# Side-chain substitutions in a minibinder against a DUF6150 family protein

The starting design is a helical minibinder of 93 residues, and its target is a DUF6150 family protein from Xanthocytophaga.

Target sequence: MKTLALYFSLLTIGIICSSSVPATNTPKKLPIDYCEVYGAIYLEKDRSFADVRVYIEESEGLAKMQVFKEDNALYADKPGIWYITKNRNLANYRVYIEENRSFAQFSIYYIDNPSFAGCR

Starting design: QNIIIEIIKLIKIAKYVMKEIKIIKNSKNNKEKRKILVRILMRKVMKEMRKLLREARRKYPGKGGKGNKQYKFIKKFVIIFYDFLIKKIDKLA

This is the structural model for those sequences.
Amino acid sequence: MKTLALYFSLLTIGIICSSSVPATNTPKKLPIDYCEVYGAIYLEKDRSFADVRVYIEESEGLAKMQVFKEDNALYADKPGIWYITKNRNLANYRVYIEENRSFAQFSIYYIDNPSFAGCR
Amino acid sequence: QNIIIEIIKLIKIAKYVMKEIKIIKNSKNNKEKRKILVRILMRKVMKEMRKLLREARRKYPGKGGKGNKQYKFIKKFVIIFYDFLIKKIDKLA
């Protein structure tokens, strides 16, 4: 009963996530709000596998999002805080870095201070 | 309140995840289905650990809400367990 209650609690959370599983299989479509693009980030090498396409600006003032790179996915829990993962299965978003600004959906600038991280 | 409750929650999460790993390992899944199951489990672990940390921060906010000594201790254990569990799950794929 105690282990069943734990399973039911974790299973219901998993079921809720599983009921969105078809969505995770289909989110090639871009998020409407680029400020929601944070968390564990996998950098795709092929734009066809990416959820979003971004351009890295040359200056902080030009970018829509100031991004601080964290050391662990657990810390990447608000806008502008990214954990770059080498594990595609961990990624909240798969991101392709465009070399041409016109192909990107929004722009970022990497910063060294998490206090300034965020979305405009 | 004491941190034992949070540590017990962490251990229960780990026990559940280890059992799910065994289920995935022993099941007859093709490569694509296994990748989906692994991805779901990894995201669930991350979500549960973030939830535990948020609740711990709220319980042990300290000055300025950055977390006190109890929170920082809980955080250390959560990171250790998270890293271990993610590595175990990753080996399934």

All structures are computed, and each change in binding is inferred from a structure prediction rather than measured.

The binder docks through helices 2 and 3. Its M49, R50, L53 and Y82 surround target L74, and its K75 rests against target Y75. Nearby, binder M42 and M46 meet target N89 and L90, respectively. Binder R43 hydrogen-bonds to the target backbone at A91, and R50 does so at A73 and A76.

Each mutant is built on and compared with the template, the best design so far. Substitutions always refer to the binder.

## Contacts around target L74 and N89

The first mutant combines K47A, R58S and I79F. K47 and R58 have no stable target contact, while I79, in helix 3, grazes target N72, L74 and Y75. Computed binding goes up, and this mutant becomes the template. The pose shifts, and F79 lies against all three target residues. Its larger ring may fill space that isoleucine leaves open, although the other substitutions could contribute.

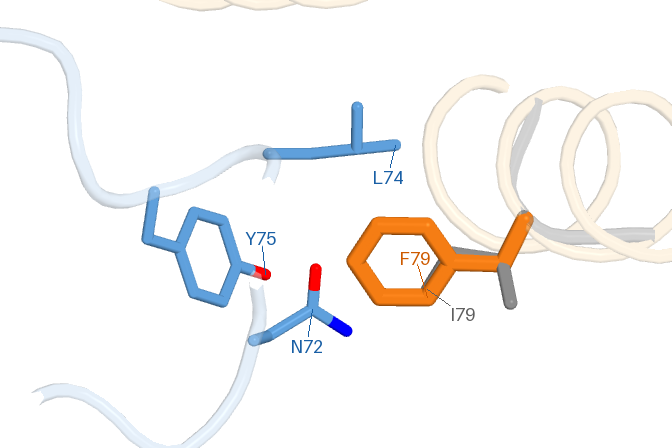
I79F beside target N72, L74 and Y75, with the old binder overlaid on the new pose, the old side chain gray, the new one orange and target residues blue. In every panel, a dashed line is a polar contact in that particular model; the description keeps to bonds found in a majority of the models.

The next carries I11S, R39V and D90N. I11 makes no lasting contact, R39 leans on target N89, and D90 hydrogen-bonds to target N87. Predicted binding is reduced. S11 now meets target L11 and V39 still reaches N89, but N90 only brushes N87 and N89. The lost hydrogen bond is a plausible cost, since an amide is a weaker acceptor than a carboxylate.

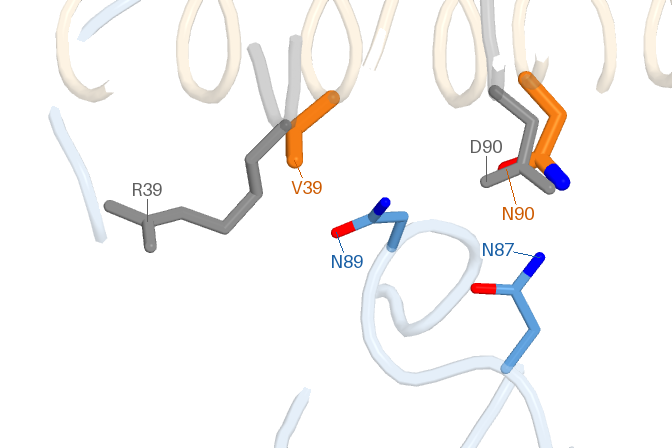
R39V and D90N near target N87 and N89.

M42Q is paired with K76M. M42 lies across target N89 and L90, whereas K76 has no regular partner. This mutant is predicted to bind much worse and cannot be placed reliably on the target. Glutamine is similar in length to methionine, but its polar tip probably suits the leucine surface poorly.

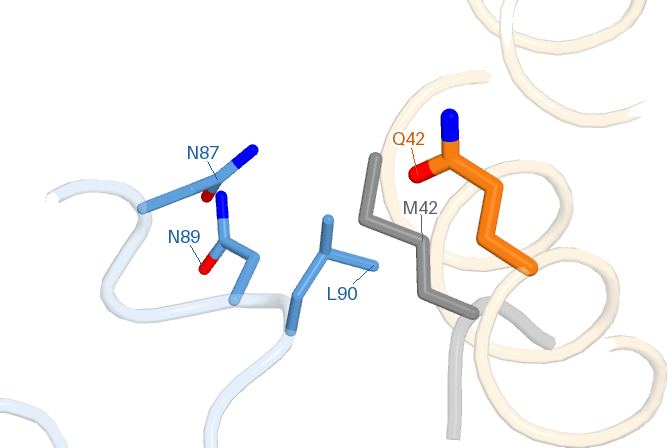
M42Q with target N87, N89 and L90.

In helix 3, I80S and Y82F replace an isoleucine with no steady target contact and a tyrosine that touches target L74. Computed binding falls sharply, leaving the docking uncertain. Phenylalanine keeps the ring, so the missing hydroxyl may matter, or serine at 80 may weaken the binder's own fold.

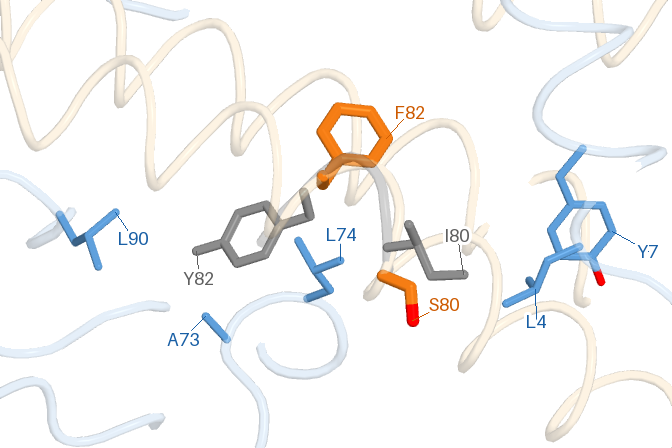
Y82F and I80S, overlaid on the template pose, with target Y7, A73, L74 and L90.

I7V and F77L shrink two hydrophobic residues, neither in steady contact with the target. Predicted binding is essentially unchanged, and the template is retained. The pose moves, but both positions stay out of the interface, which may explain the tolerance.

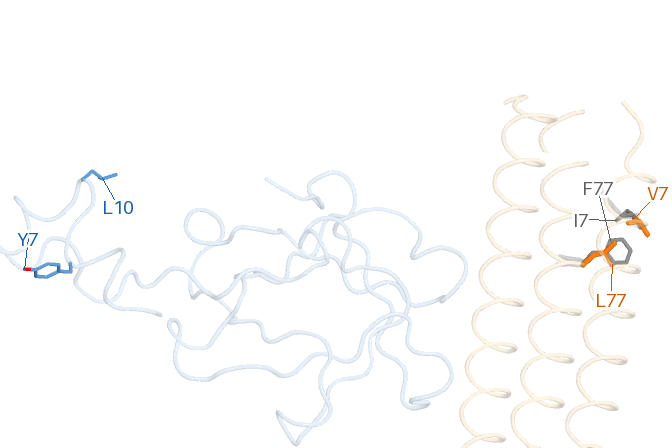
I7V and F77L with target Y7 and L10.

## The middle of helix 2 and its neighbours

R43E and R50K replace two arginines. In the template, R43 skims target residues N89 through N92. R50 contacts target L74 and D77 and hydrogen-bonds to N92 and the A73 backbone. The pair is expected to reduce affinity greatly, and no dependable pose emerges. Lysine keeps the charge but probably cannot bridge these partners as arginine's broad guanidinium group does. The charge reversal at 43 may add to the loss.

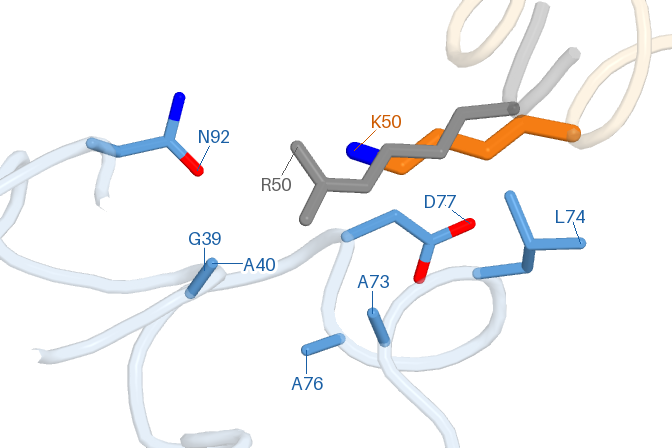
R50K among target A73, L74, A76, D77 and N92.

I7V returns with Y16F and Y82R. Of the original residues, only Y82 consistently touches the target, at L74. Predicted binding drops steeply, and the binder's placement is unresolved. Because I7V was tolerated earlier, suspicion falls on the other two, especially the exchange of an aromatic ring for a charge beside a leucine.

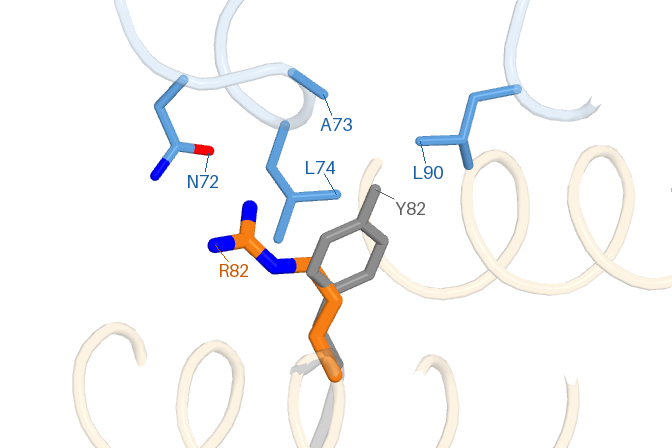
Y82R, overlaid on the template pose, near target N72, A73, L74 and L90.

Another mutant joins R39N to M42Q. Both original residues touch target N89, and M42 also covers L90. Computed binding goes down markedly, with no trustworthy complex. A second loss with M42Q strengthens the case for a nonpolar side chain at 42, though neither mutant tests it alone.

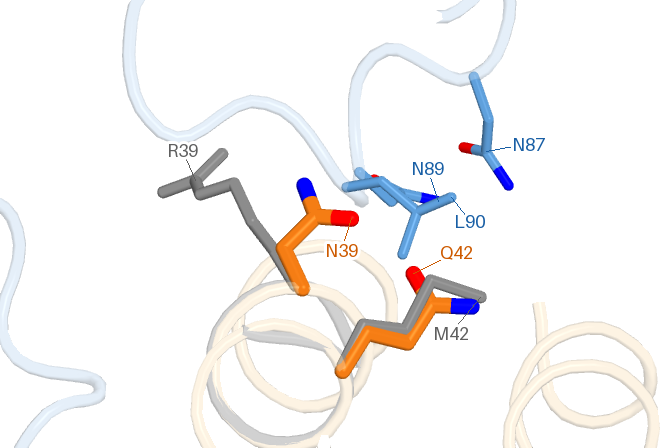
M42Q and R39N, overlaid on the template pose, with target N87, N89 and L90.

M46L accompanies F81Q. M46 sits against target A40 and L90, while F81 has no persistent target contact. The mutant is predicted to bind far worse, and its position on the target is uncertain. Branched leucine may not fit where flexible methionine does, or losing F81 may loosen the binder's fold.

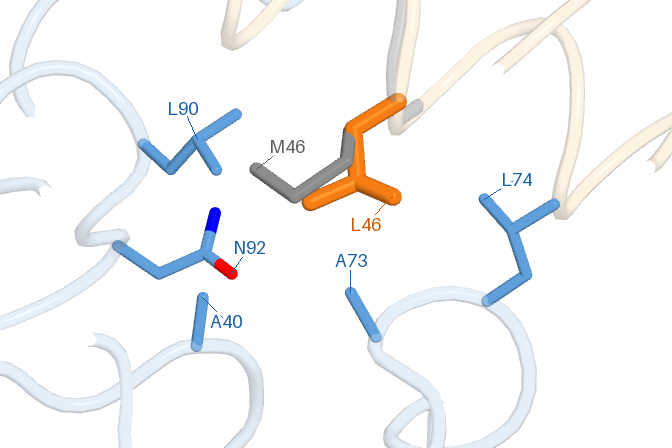
M46L, overlaid on the template pose, with target A40, L74 and L90.

## Target Y75 and the N89 to N92 segment

A14S and F79E change an alanine outside the interface and the phenylalanine lying against target N72, L74 and Y75. Predicted binding is improved, and both substitutions enter the template. In a shifted pose, E79 rests against target Y75 and hydrogen-bonds to it. Binder L53 also gains contact with Y75, while K75 loses a hydrogen bond to it. Position 79 therefore seems to benefit from engaging the tyrosine, whether through a ring or a polar group, though A14S may share the credit.

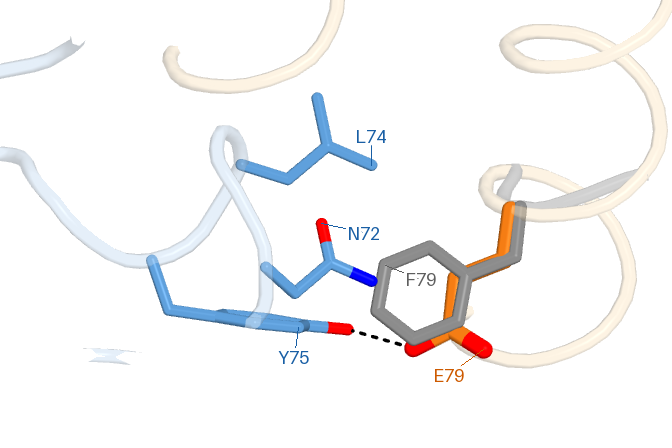
F79E with target N72, L74 and Y75, the old binder overlaid on the new pose.

R39H and R43L follow. R39 touches target N89 but lies close to the like-charged target R94, and R43 now hydrogen-bonds to the target A91 backbone. Computed binding goes up substantially, making this the new template. H39 keeps the N89 contact and adds a hydrogen bond to its backbone, while L43 settles against target N92. Binder V38 also reaches N89 and R54 forms a salt bridge with target D77, although R50 loses a bond to the A76 backbone. Relief of charge repulsion and a closer fit probably both help.

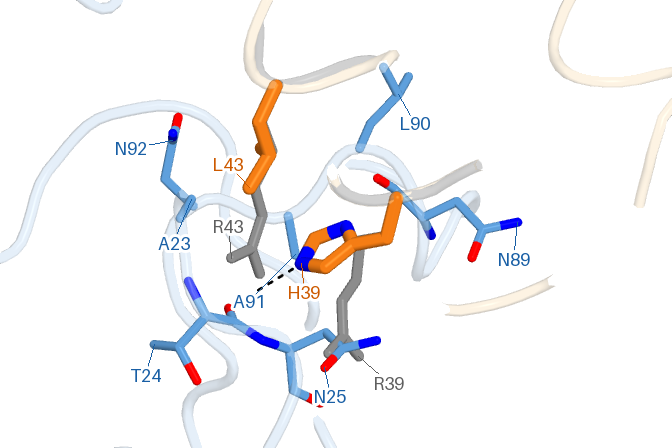
R39H and R43L near target N89, L90, A91 and N92, the old binder overlaid on the new pose.

H39Q and K75L alter the histidine bonded to the target N89 backbone and the lysine resting on target Y75. They are expected to reduce affinity considerably. Both new residues still touch their partners, but Q39 lacks the backbone hydrogen bond. Binder V38 loses contact with N89, and L53 and E79 lose their packing against Y75, though E79 gains a bond to target N72. Both ends of the interface appear to loosen.

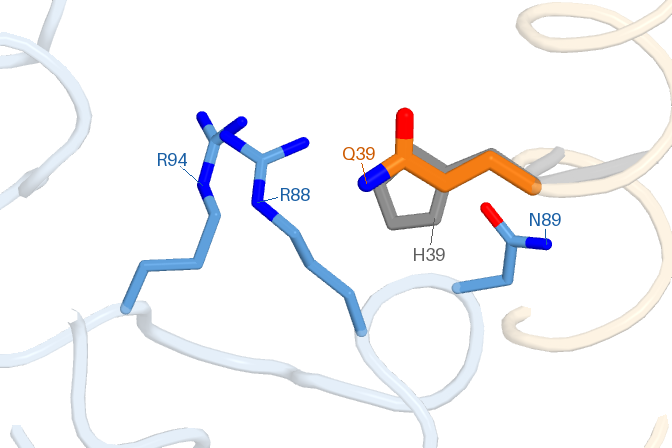
H39Q with target R88, N89 and R94, the old binder overlaid on the new pose.

L43F and K75M replace residues that contact target N92 and Y75, respectively. Predicted binding is strongly reduced. The pose shifts, with M75 still on Y75 but F43 only grazing N92. Binder M46 loses target A40 and L90, and R50 trades its bond to N92 for one to the A76 backbone. The bulky ring may displace helix 2, although this is also the second loss involving a nonpolar residue at 75.

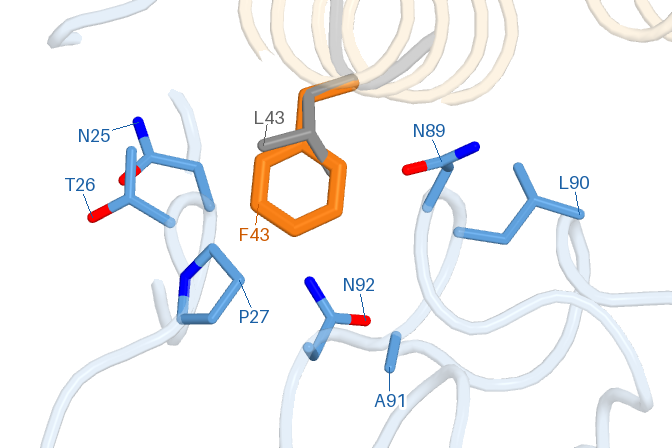
L43F near target N89, L90, A91 and N92, the old binder overlaid on the new pose.

## Contacts around target L90

K44L comes with M46F. K44 has no stable partner on the target, while M46 spans target A40 and L90. Computed binding is much lower, and the docking becomes unreliable. Together with the M46L mutant, this suggests that position 46 needs a slender, flexible chain as well as hydrophobicity.

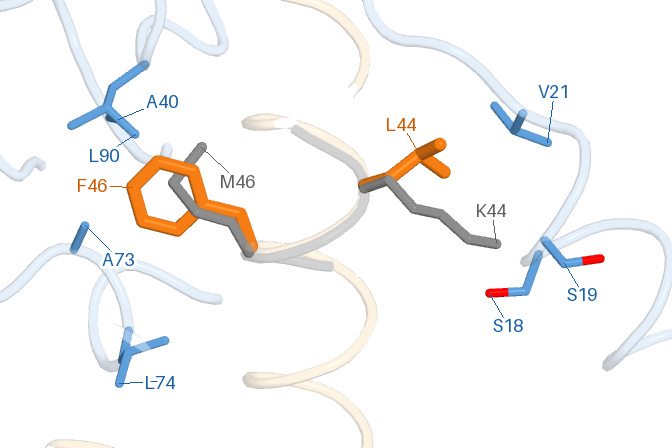
M46F and K44L, overlaid on the template pose, with target A40, L74 and L90.

H39I, R54Q and I86A change three interface residues. H39 bonds to the target N89 backbone, R54 pairs with target D77, and I86 touches target L90. The mutant is predicted to bind far worse and yields no credible pose. Isoleucine's side chain cannot hydrogen-bond, glutamine cannot form a salt bridge, and alanine offers less surface, so any of the three could be responsible.

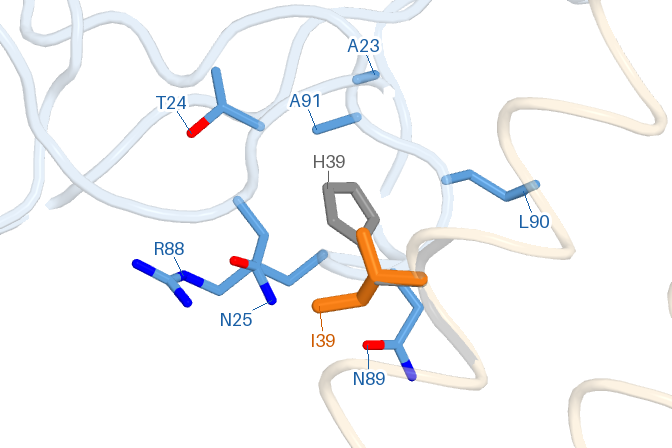
H39I, overlaid on the template pose, near target R88, N89 and L90.

L43E, Y82I and A93R replace residues that meet target N92, L74 and, only lightly, N89. Predicted binding declines severely, with no well-defined placement. Glutamate at 43 and removal of Y82 each appear in earlier losses, so either may be at fault.

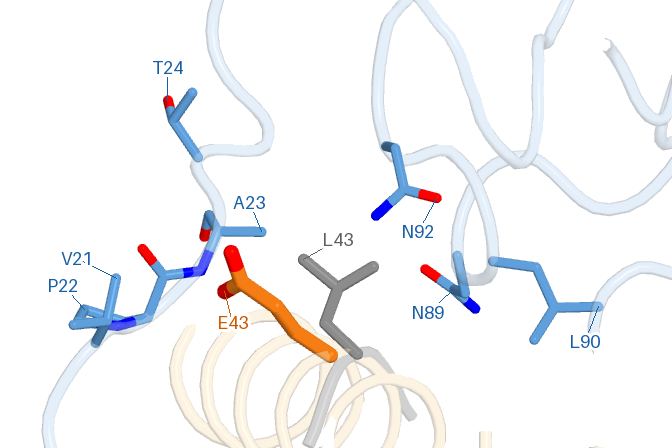
L43E, overlaid on the template pose, with target N89, L90 and N92.

## The resulting interface

The best design is the template established by R39H and R43L, which also carries A14S, K47A, R58S and I79E relative to the start. Its interface is confidently modelled, and it is predicted to bind far better than the starting design.

Final design: QNIIIEIIKLIKISKYVMKEIKIIKNSKNNKEKRKILVHILMLKVMAEMRKLLREARSKYPGKGGKGNKQYKFIKKFVEIFYDFLIKKIDKLA

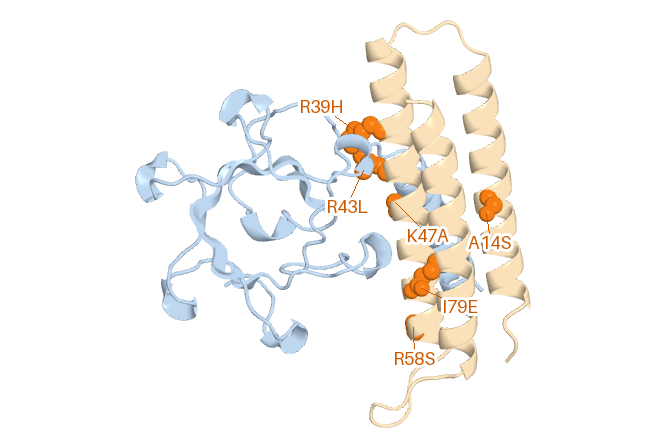
The final complex, with the target pale blue, the binder pale orange and side chains that differ from the start as orange spheres.

The predictions favor a hydrophobic centre covering two target leucines, with binder M49, L53 and Y82 around L74, and M42, M46 and I86 around L90. Polar contacts flank it. Binder R50 bonds to target N92 and the A73 backbone, R54 pairs with D77, and D90 bonds to N87. Target Y75 is held by binder K75, L53 and a hydrogen-bonding E79. At the other end, the predictions favor histidine at 39, bonded to the target N89 backbone, and a medium-sized nonpolar leucine at 43.

Changes to avoid include a polar residue at 42, branched or aromatic residues at 46, acidic or aromatic residues at 43, nonpolar residues at 75, and replacement of H39, R50 or Y82. Each was tested only alongside other substitutions, so these preferences remain inferences.